Target, a bacterial DRTGG domain-containing protein: MKIKEIAELVEGEIVGAPCDDSYEVVKAFSSDLMSDVLRFSMDETVLITGLCNNQTMRTAEMADLRVVLIGRDKQPDEEMLELAEDSDITIIKSKYSIFKLSGILYDAGIKPLY

Starting antibody Fv, heavy and light variable domains: VH: QVQLQESGPGLVKPSETLSLTCTVSGGSSSRRSSISGWIRQPPGKGLEWIGSIDSDGITYYNPSLKSRVTISVDTSKNQFSLKMNSMTAADTAVYYCARKVRYFEYSSGREKLKTNYYWGQGTLVTVSS VL: QSALTQPPSVSGAPGQRVAISCTGSSANGVGLKNVHWYQQLPRTAPKLLIYGNNKRPSGVPDRFSGSQSGTSASLVITGLQPEDEADYFCQSIDVDNFAFVFGTGTKVTVL

Modelled complex:
């Protein structure tokens, strides 16, 4: 699934690093616990989280994530957006809860990380 | 291609402070979010992570060394540094600096995110009176 | 500090297959879900060989492969060559302490 298709499905806005249609998301992982994010290989995985701070971006960079889906209508600030751009991380922000985001992507055929 | 080079003294007296600098060339650390670190290897033994630092200066230390280690970054000189207090003979080792690099590879119109770690050559630090 | 356990040595003839295991503490087998492997040739710095369990950096030949199952990880070298004689280290993260942890190391001898 393309990043822009995910953004459409979740009624989200794309911010942070720019994206095109060349990257595909196969899996998703939902967590607000950043140590869990570092525990697994995040290859072709979107992180779904309600956390919206600089540590979210540093964890995503360390985990080699390309795209992060932030729920609960959270707004990244200017510093967080700079970190995302510098790390080539695209952010999709959405009004939906983490459970609804997970359900939407699961129904659309995105696989669980485990 | 990113290259790393350690510099500093090869001999340190017991109880003194080790100070090493790693100079990075062939890349930029001023805007990129990247993580750099120090690893040591006692002669004939395995690898031990000392600590890491990101481009914003946030540090992460090996808990067993944390009380005597300081890592810092100087983005204007493209350098990062290690200070280790209270050196003993047990600290004799080859000291390496390393940097994680993320990059994109494009193949068949698909973007693939890849990673490498670039290491310096290492510098032997001997702790002896 | 806890280490990842590896056999001290393995050996094989040229052209053969060798495998190197990496196991964590039994209490935290989940910590082996994101494993890296390094090759260290004699008197040189380590070089990243495998990351994220099974991915290769550019320039690493495909006769090196990694896998993970249950509470252990494995590096496999097929078509063993004399230049593969080196020390090999696995590495993971202790996420509770945010600490990078290396394995005990394995010497590969080419007969």
């Amino acid at each position: 699934m393309k990043i822009k298709e995910i953004a459409e499905l979740v009624e989200g806005e794309i911010v942070g690093a720019p994206c095109d249609d060349s990257y595909e998301v196969v899996k998703a992982f939902s967590s607000d616990l950043m140590s869990d994010v570092l525990r697994f290989s995040m290859d072709e995985t979107v992180l779904i989280t309600g956390l919206c701070n600089n540590q979210t971006m540093r964890t995503a960079e360390m985990a080699d994530l390309r795209v992060v889906l932030i729920g609960r209508d959270k707004q990244p600030d200017e510093e967080m957006l700079e970190l995302a751009e510098d790390s080539d991380i695209t952010i999709i922000k959405s009004k939906y809860s983490i459970f609804k985001l997970s359900g939407i992507l699961y129904d659309a055929g995105i696989k669980p990380l485990y | 291609q990113v290259q790393l080079q350690e510099s500093g003294p090869g001999l340190v007296k017991p109880s003194e402070t080790l100070s090493l600098t790693c100079t990075v060339s062939g890349g930029s650390s001023s805007r990129r979010s990247s993580i750099s670190g120090w690893i040591r290897q006692p002669p004939g033994k395995g690898l031990e992570w000392i600590g890491s630092i990101d481009s914003d200066g946030i540090t992460y230390y090996n808990p067993s060394l944390k009380s005597r280690v300081t890592i810092s970054v100087d983005t204007s000189k493209n350098q990062f540094s290690l200070k280790m207090n209270s050196m003993t003979a047990a600290d004799t080792a080859v000291y390496y600096c390393a940097r994680k690099v993320r990059y994109f590879e494009y193949s068949s119109g698909r973007e693939k995110l890849k990673t490498n770690y670039y290491w310096g050559q290492g510098t032997l630090v001997t702790v002896s009176s | 500090q806890s280490a990842l356990t590896q056999p001290p040595s393995v050996s094989g003839a040229p052209g053969q297959r060798v495998a190197i295991s990496c196991t964590g503490s039994s209490a935290n087998g989940v910590g082996l879900k994101n494993v890296h492997w390094y090759q260290q040739l004699p008197r040189t710095a380590p070089k990243l060989l495998i990351y994220g369990n099974n991915k290769r950096p550019s320039g690493v030949p495909d006769r090196f492969s990694g896998s993970q199952s249950g509470t252990s990880a494995s590096l496999v070298i097929t078509g063993l060559q004399p230049e593969d004689e080196a020390d090999y280290f696995c590495q993971s993260i202790d996420v509770d302490n945010f600490a990078f942890v290396f394995g005990t190391g394995t010497k590969v001898t080419v007969l």

The site combined helical residues of the target, including Arg39, Arg58, Glu61 and Met62, with loop residues such as Ser22, Phe40, Ser41, Asp64 and Arg66. Binder residues are labelled heavy or light, and all others belong to the target. Numbering is sequential along each chain and follows no antibody scheme.

All structures and effects on binding were computed, not measured. Each candidate was built on the best design so far, called the working design, and compared with it.

## Candidate 1: light N34I

For predicted binding, light N34I was severely detrimental. Light Asn34, in CDR-L1, had rested against the target's Phe40 and Ser41. Isoleucine is branched and nonpolar, and may have fitted poorly beside this partly polar loop, but the variant could not be placed reliably enough to tell. The starting design was kept.

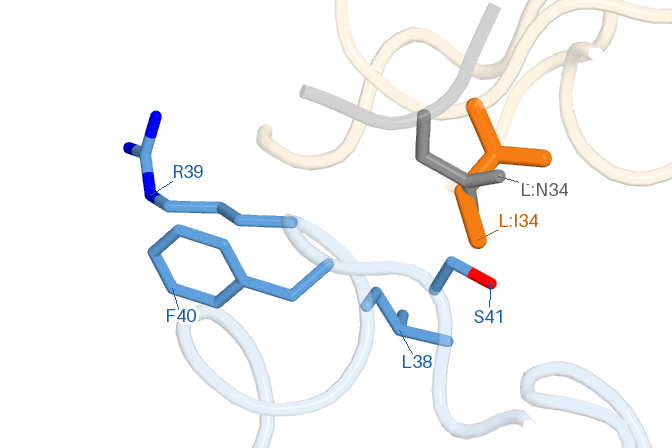
Light N34I near target Leu38, Arg39, Phe40 and Ser41, with the old side chain gray, the new one orange and target residues blue. Only one of the repeated predictions is pictured each time, with dashes for its possible hydrogen bonds; a bond that most other predictions lack is treated as absent in the text.

## Candidate 2: light K55Y and V95H

Predicted affinity for the light K55Y and V95H variant fell sharply. Light Lys55 had hydrogen-bonded to Ser41 and lain against Asp43, while light Val95 had nestled against Ser35, Leu38 and Arg39. Losing a positive charge near an acid, or crowding the valine's niche, could each have been responsible. No dependable complex emerged, and both mutations were dropped.

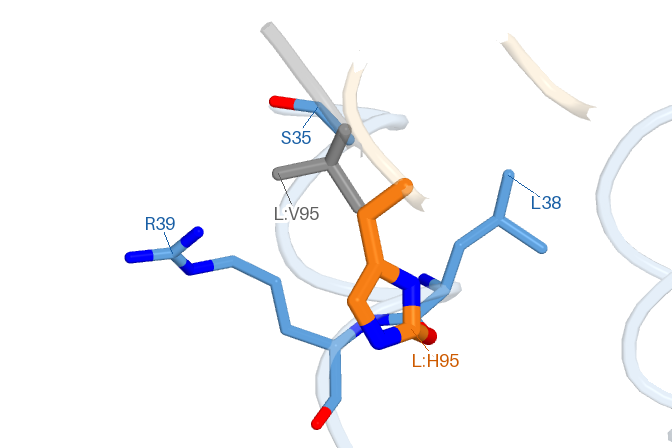
Light V95H beside target Ser35, Leu38 and Arg39.

## Candidate 3: heavy S34G and light K33E

Computationally, the binder carrying heavy S34G and light K33E bound more favorably than the working design. Light Lys33 had leaned on Phe40. Glutamate kept that contact and added a salt bridge to Arg39 and a backbone hydrogen bond with Ser41, so the charge reversal plausibly suited the nearby arginine.

In CDR-H1, heavy Ser34 had only grazed Glu61, whereas glycine hydrogen-bonded to it through the backbone. Nearby, heavy Arg32 gained bonds to Arg58 and Glu82. Neither mutation could be credited alone, and both entered the working design.

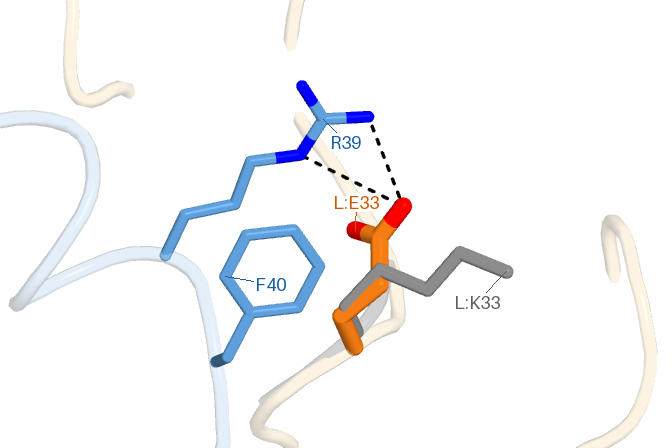
Light K33E beside target Arg39 and Phe40.

## Candidate 4: heavy G34L and K100W

The computed verdict on heavy G34L with K100W was greatly reduced binding. Heavy Lys100, in CDR-H3, had bonded to the backbone of Glu61 and Met62 and formed a salt bridge with Asp64. Tryptophan cannot reproduce that charged network, and leucine added bulk where heavy Gly34 had met Glu61. The variant's position remained uncertain, and it was discarded.

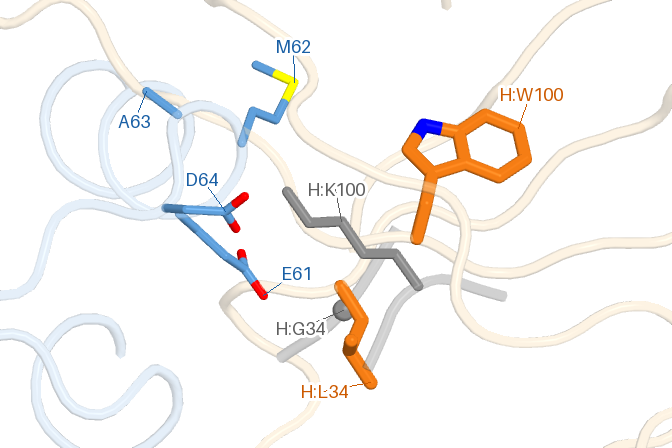
Heavy K100W and G34L laid onto the earlier design's pose, near target Glu61, Met62, Ala63 and Asp64.

## Candidate 5: light G29S

Next came light G29S, which left predicted binding about the same. Neither glycine nor serine made lasting contact with the target from this CDR-L1 position. Heavy Arg32 gained a contact with Leu83, to no evident benefit, and the mutation was not kept.

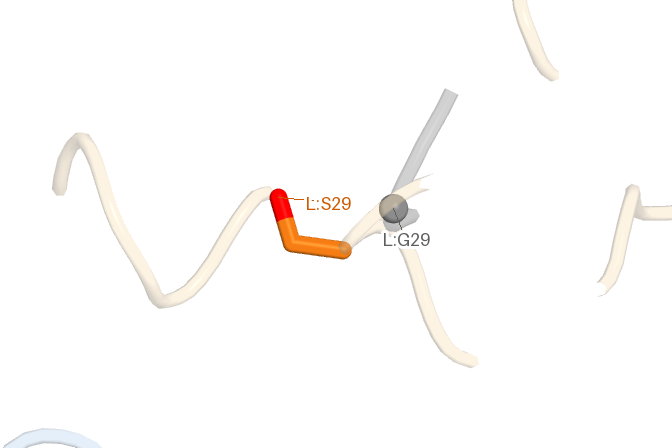
Light G29S, with no target residue close enough to be drawn.

## Candidate 6: heavy L113N

The heavy L113N variant was predicted to lose a great deal of affinity. Heavy Leu113, in CDR-H3, had lain against Asp64 and Arg66. Asparagine replaced this packing with a hydrogen bond to the Asp64 backbone, and some CDR-H1 and CDR-H2 contacts disappeared. Charged side chains also offer carbon surface, and covering it apparently mattered more than the new bond. Leucine stayed.

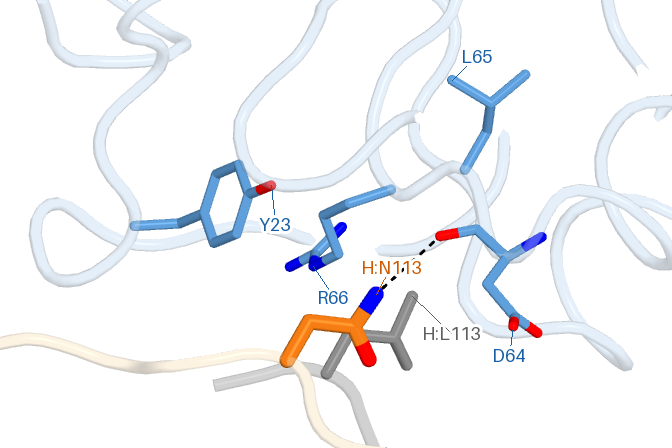
Heavy L113N near target Tyr23, Asp64, Leu65 and Arg66.

## Candidate 7: heavy D54F

In terms of modelled binding, heavy D54F was beneficial. Heavy Asp54, in CDR-H2, had formed a salt bridge with Arg58, and phenylalanine lay against that arginine instead. Aromatic rings pair well with arginine, and heavy Asp56 still supplied a salt bridge, which may have made the exchange affordable.

Heavy Ile35, Asp56 and Ile58 also gained packing against Glu61, Leu83 and Arg58, respectively, although heavy Arg32 and Ser55 lost hydrogen bonds to Arg58. This candidate became the working design.

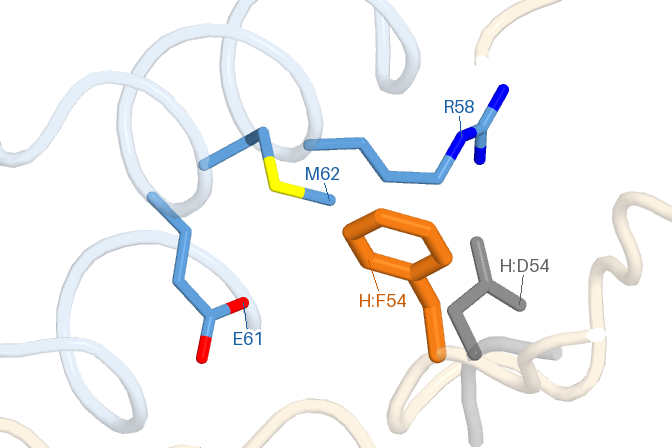
Heavy D54F near target Arg58, Glu61 and Met62.

## Candidate 8: heavy I58F

Predicted affinity for the heavy I58F variant stayed about level. Like isoleucine, phenylalanine at this CDR-H2 position rested against the target's Arg58, while light Ile93 and Phe98 lost contact with Met62. Another ring near the arginine brought no net gain and was not adopted.

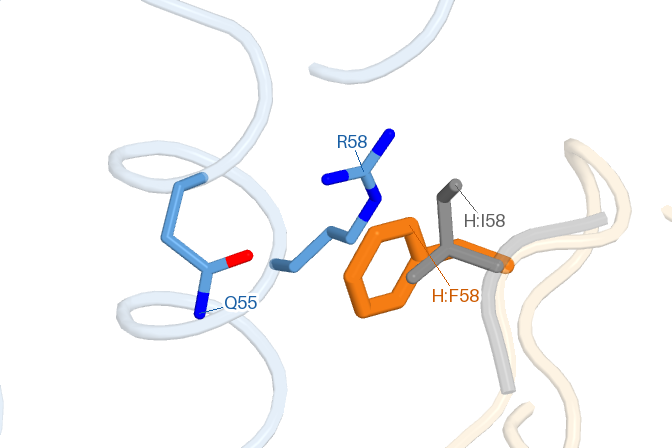
Heavy I58F beside target Gln55 and Arg58.

## Candidate 9: heavy G34Y and I58W

In the model, the binder carrying heavy G34Y and I58W bound comparably to the working design. Tryptophan reached Gln55 as well as Arg58, but tyrosine gave up the glycine's backbone bond and only brushed Glu61. Heavy Ser33 and Phe54 picked up Glu61, while some light-chain contacts with Met62 vanished. Gains and losses may have cancelled, and neither mutation was kept.

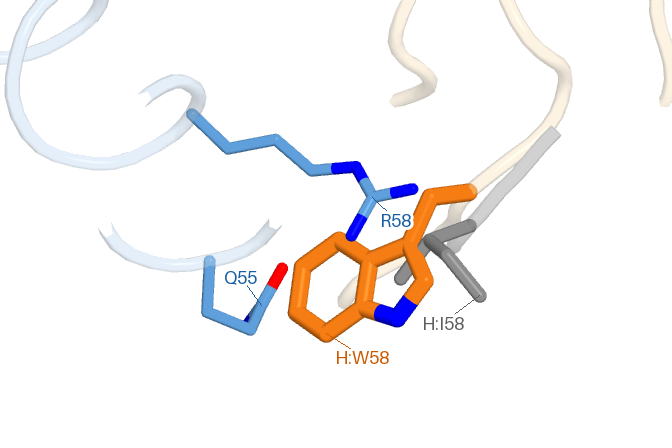
Heavy I58W beside target Gln55 and Arg58.

## Candidate 10: heavy E111L and light F100Q

The predicted verdict on heavy E111L with light F100Q was essentially unchanged binding. Heavy Glu111, in CDR-H3, had formed a salt bridge with Arg66 but sat near the like-charged Asp20. Leucine removed both attraction and repulsion, perhaps an even trade, while preserving contact with Tyr23 and the backbone bond to Ser22. Glutamine lost light Phe100's contact with Met62. The working design stood.

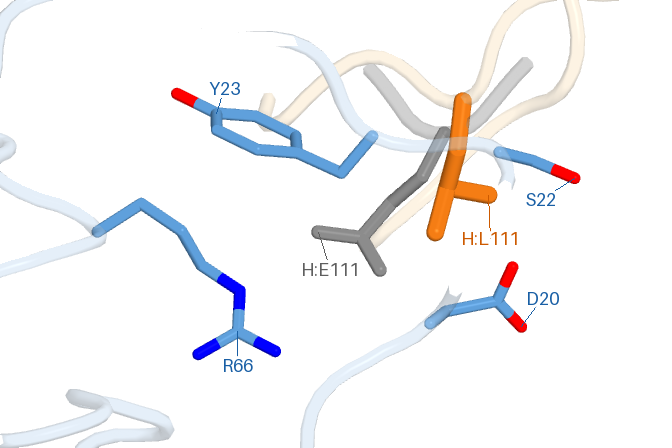
Heavy E111L among target Asp20, Ser22, Tyr23 and Arg66.

## Candidate 11: heavy F54M and L113F

Heavy F54M and L113F were tried together, and they hurt predicted binding. Methionine kept contact with Arg58 and reached Met62, but lacked the aromatic face. Phenylalanine at heavy 113 retained Arg66 and exchanged Asp64 for Tyr23, while heavy Phe104 lost Asp88. Either change in shape could have been costly, and both were rejected.

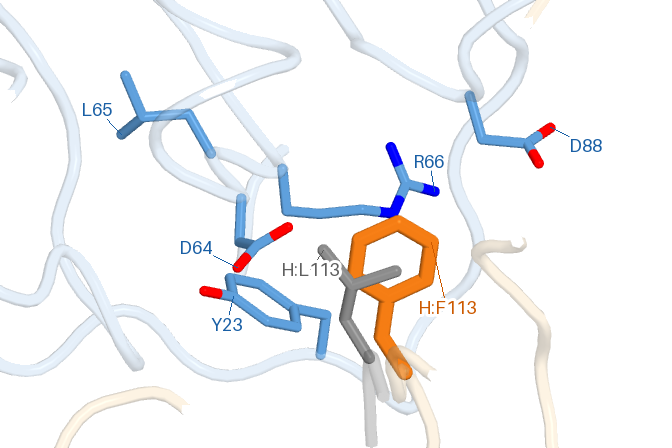
Heavy L113F near target Tyr23, Asp64, Leu65, Arg66 and Asp88.

## Candidate 12: heavy G34L

The variant with heavy G34L alone was expected to lose affinity. Leucine touched Ser87, but the backbone bond to Glu61 disappeared, as did heavy Arg31's salt bridge with Asp88 and heavy Glu111's bond with Ser22. Size alone seemed an incomplete explanation, since tyrosine had been tolerated alongside heavy I58W. The loss was milder than in candidate 4, suggesting that heavy K100W had contributed there, though the backgrounds differed. Glycine stayed.

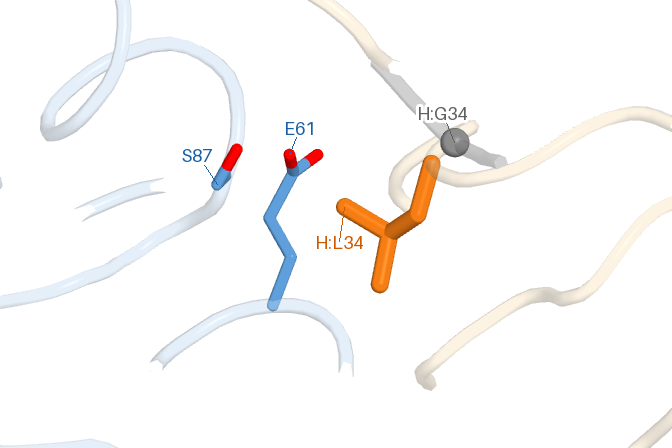
Heavy G34L near target Glu61 and Ser87.

## Candidate 13: heavy S33R and D56N

As far as predicted binding went, heavy S33R with D56N was detrimental. Arginine formed a salt bridge with Asp86 in place of the serine's hydrogen bond to its backbone. Asparagine escaped heavy Asp56's repulsion with Glu79 and kept Leu83, but lost both packing and a salt bridge with Arg58. Heavy Gly34 also let go of Glu61. The losses apparently outweighed the gains, and the pair was dropped.

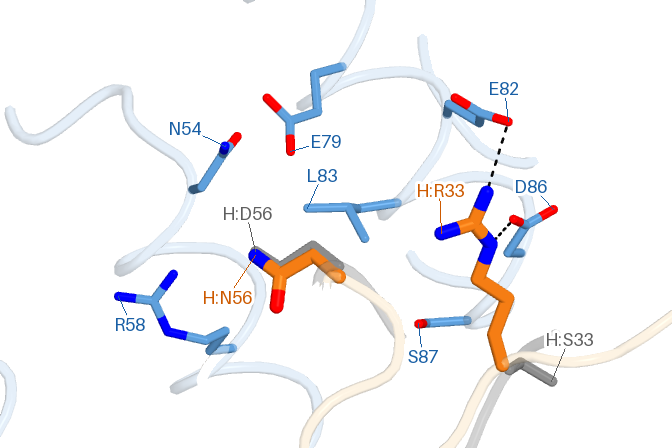
Heavy D56N and S33R near target Arg58, Glu79, Leu83 and Asp86.

## Candidate 14: heavy G109K

Computed affinity for the heavy G109K variant hardly moved. Both glycine and lysine merely skimmed Ser22 from this CDR-H3 position. The added charge found no partner on the target, and the working design was retained.

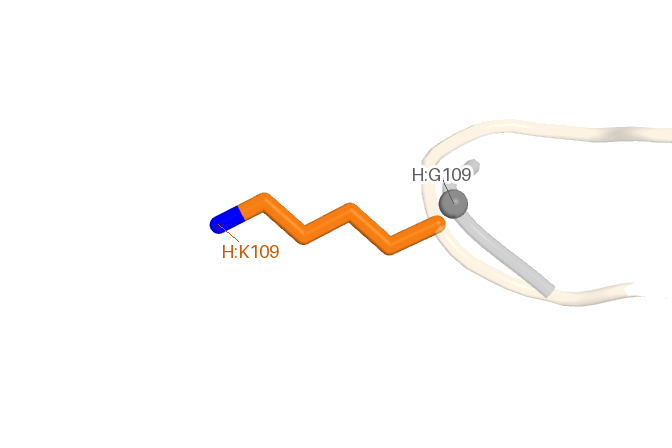
Heavy G109K, with no target residue near enough to be shown.

## Candidate 15: heavy F104L

Computationally, the binder carrying heavy F104L bound about as well as the working design. Heavy Phe104, in CDR-H3, had touched Arg66 and Asp88, while leucine kept only Asp88. The ring's contact with Arg66 therefore seemed dispensable, but with nothing gained, phenylalanine stayed.

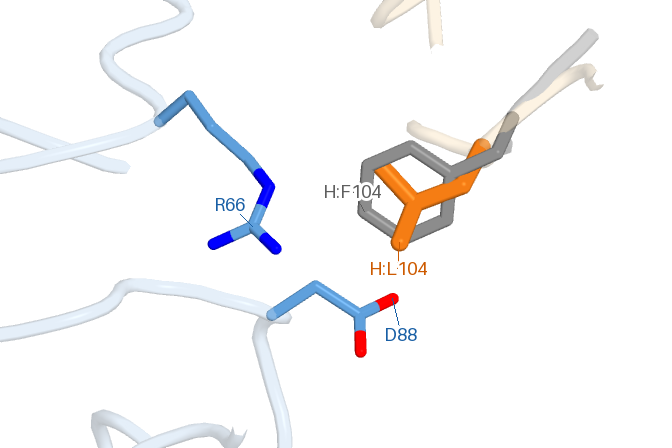
Heavy F104L beside target Arg66 and Asp88.

## Candidate 16: heavy Y106R and light G29S

The modelled verdict on heavy Y106R with light G29S was little change in binding. Heavy Tyr106 had been only loosely near Asp20 and Ser22, and arginine formed a salt bridge with Asp20. Light Ser29, like glycine, scarcely reached Arg39, though light Asn28 gained a backbone bond to it. Salt bridges at an interface's edge compete with water, which may explain the lack of benefit. Neither mutation was carried forward.

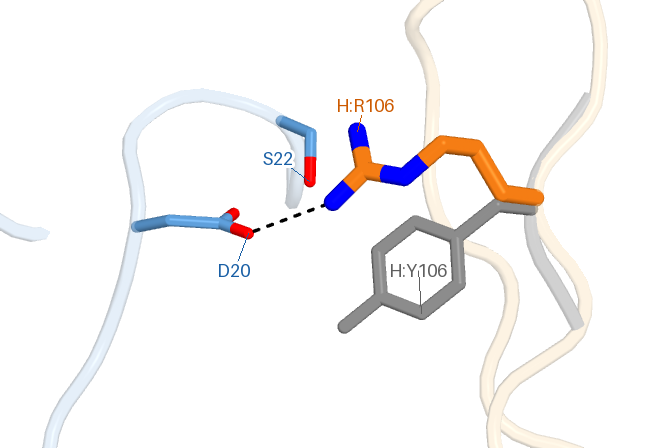
Heavy Y106R beside target Asp20 and Ser22.

## Candidate 17: heavy I58L and E111R

Combining heavy I58L and E111R harmed predicted binding. Leucine preserved the contact with Arg58. Arginine at heavy 111 might have paired with Asp20 but hardly reached it, and lost the glutamate's interactions with Ser22, Tyr23 and Arg66. Heavy Arg31 also lost its salt bridge with Asp88. The charge reversal was the likelier cause, though it was not tested alone, and both mutations were rejected.

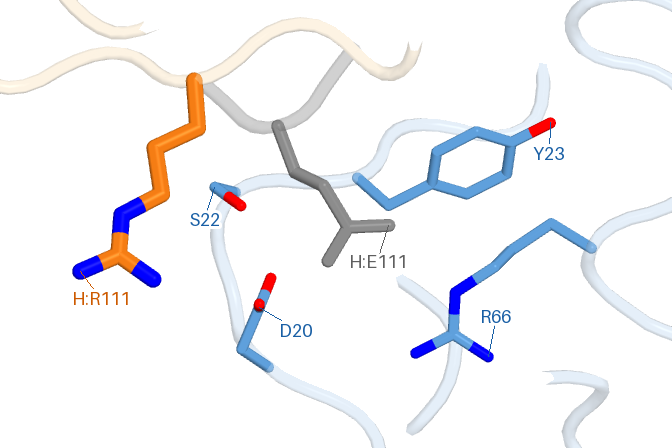
Heavy E111R near target Asp20, Ser22, Tyr23 and Arg66.

## The resulting design

The best design was candidate 7, carrying heavy S34G, heavy D54F and light K33E. Its interface was modelled with confidence, and its predicted binding was far better than that of the starting antibody.

Final sequence: VH: QVQLQESGPGLVKPSETLSLTCTVSGGSSSRRSGISGWIRQPPGKGLEWIGSIFSDGITYYNPSLKSRVTISVDTSKNQFSLKMNSMTAADTAVYYCARKVRYFEYSSGREKLKTNYYWGQGTLVTVSS VL: QSALTQPPSVSGAPGQRVAISCTGSSANGVGLENVHWYQQLPRTAPKLLIYGNNKRPSGVPDRFSGSQSGTSASLVITGLQPEDEADYFCQSIDVDNFAFVFGTGTKVTVL

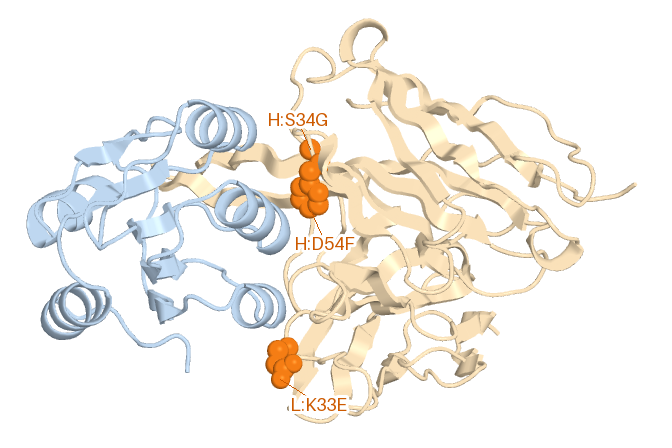
The whole final complex, with the target pale blue, the binder pale orange and side chains that differ from the start as orange spheres.

## What this target wants

Around Arg58, the predictions favored an aromatic ring at heavy 54, supported by an acid at heavy 56 and a hydrophobic residue at heavy 58. Along Glu61 to Arg66, they favored lysine at heavy 100 for backbone bonds and the Asp64 salt bridge, and leucine at heavy 113 for packing. Glycine at heavy 34 and glutamate at light 33, facing Glu61 and Arg39, were favored as a pair.

The Leu38 to Ser41 stretch appeared best served by keeping asparagine at light 34, lysine at light 55 and a compact valine at light 95. Heavy 111 seemed to need a residue that preserved the Ser22 backbone bond, as glutamate and leucine did.

The predictions argued against heavy Asn113, heavy Leu34 and light Ile34, and less directly against heavy Trp100 and Arg111. The mutations tried at heavy 104, 106 and 109 and light 29 offered little. A new salt bridge or hydrogen bond did not by itself ensure better predicted binding, particularly when existing packing or backbone contacts were lost.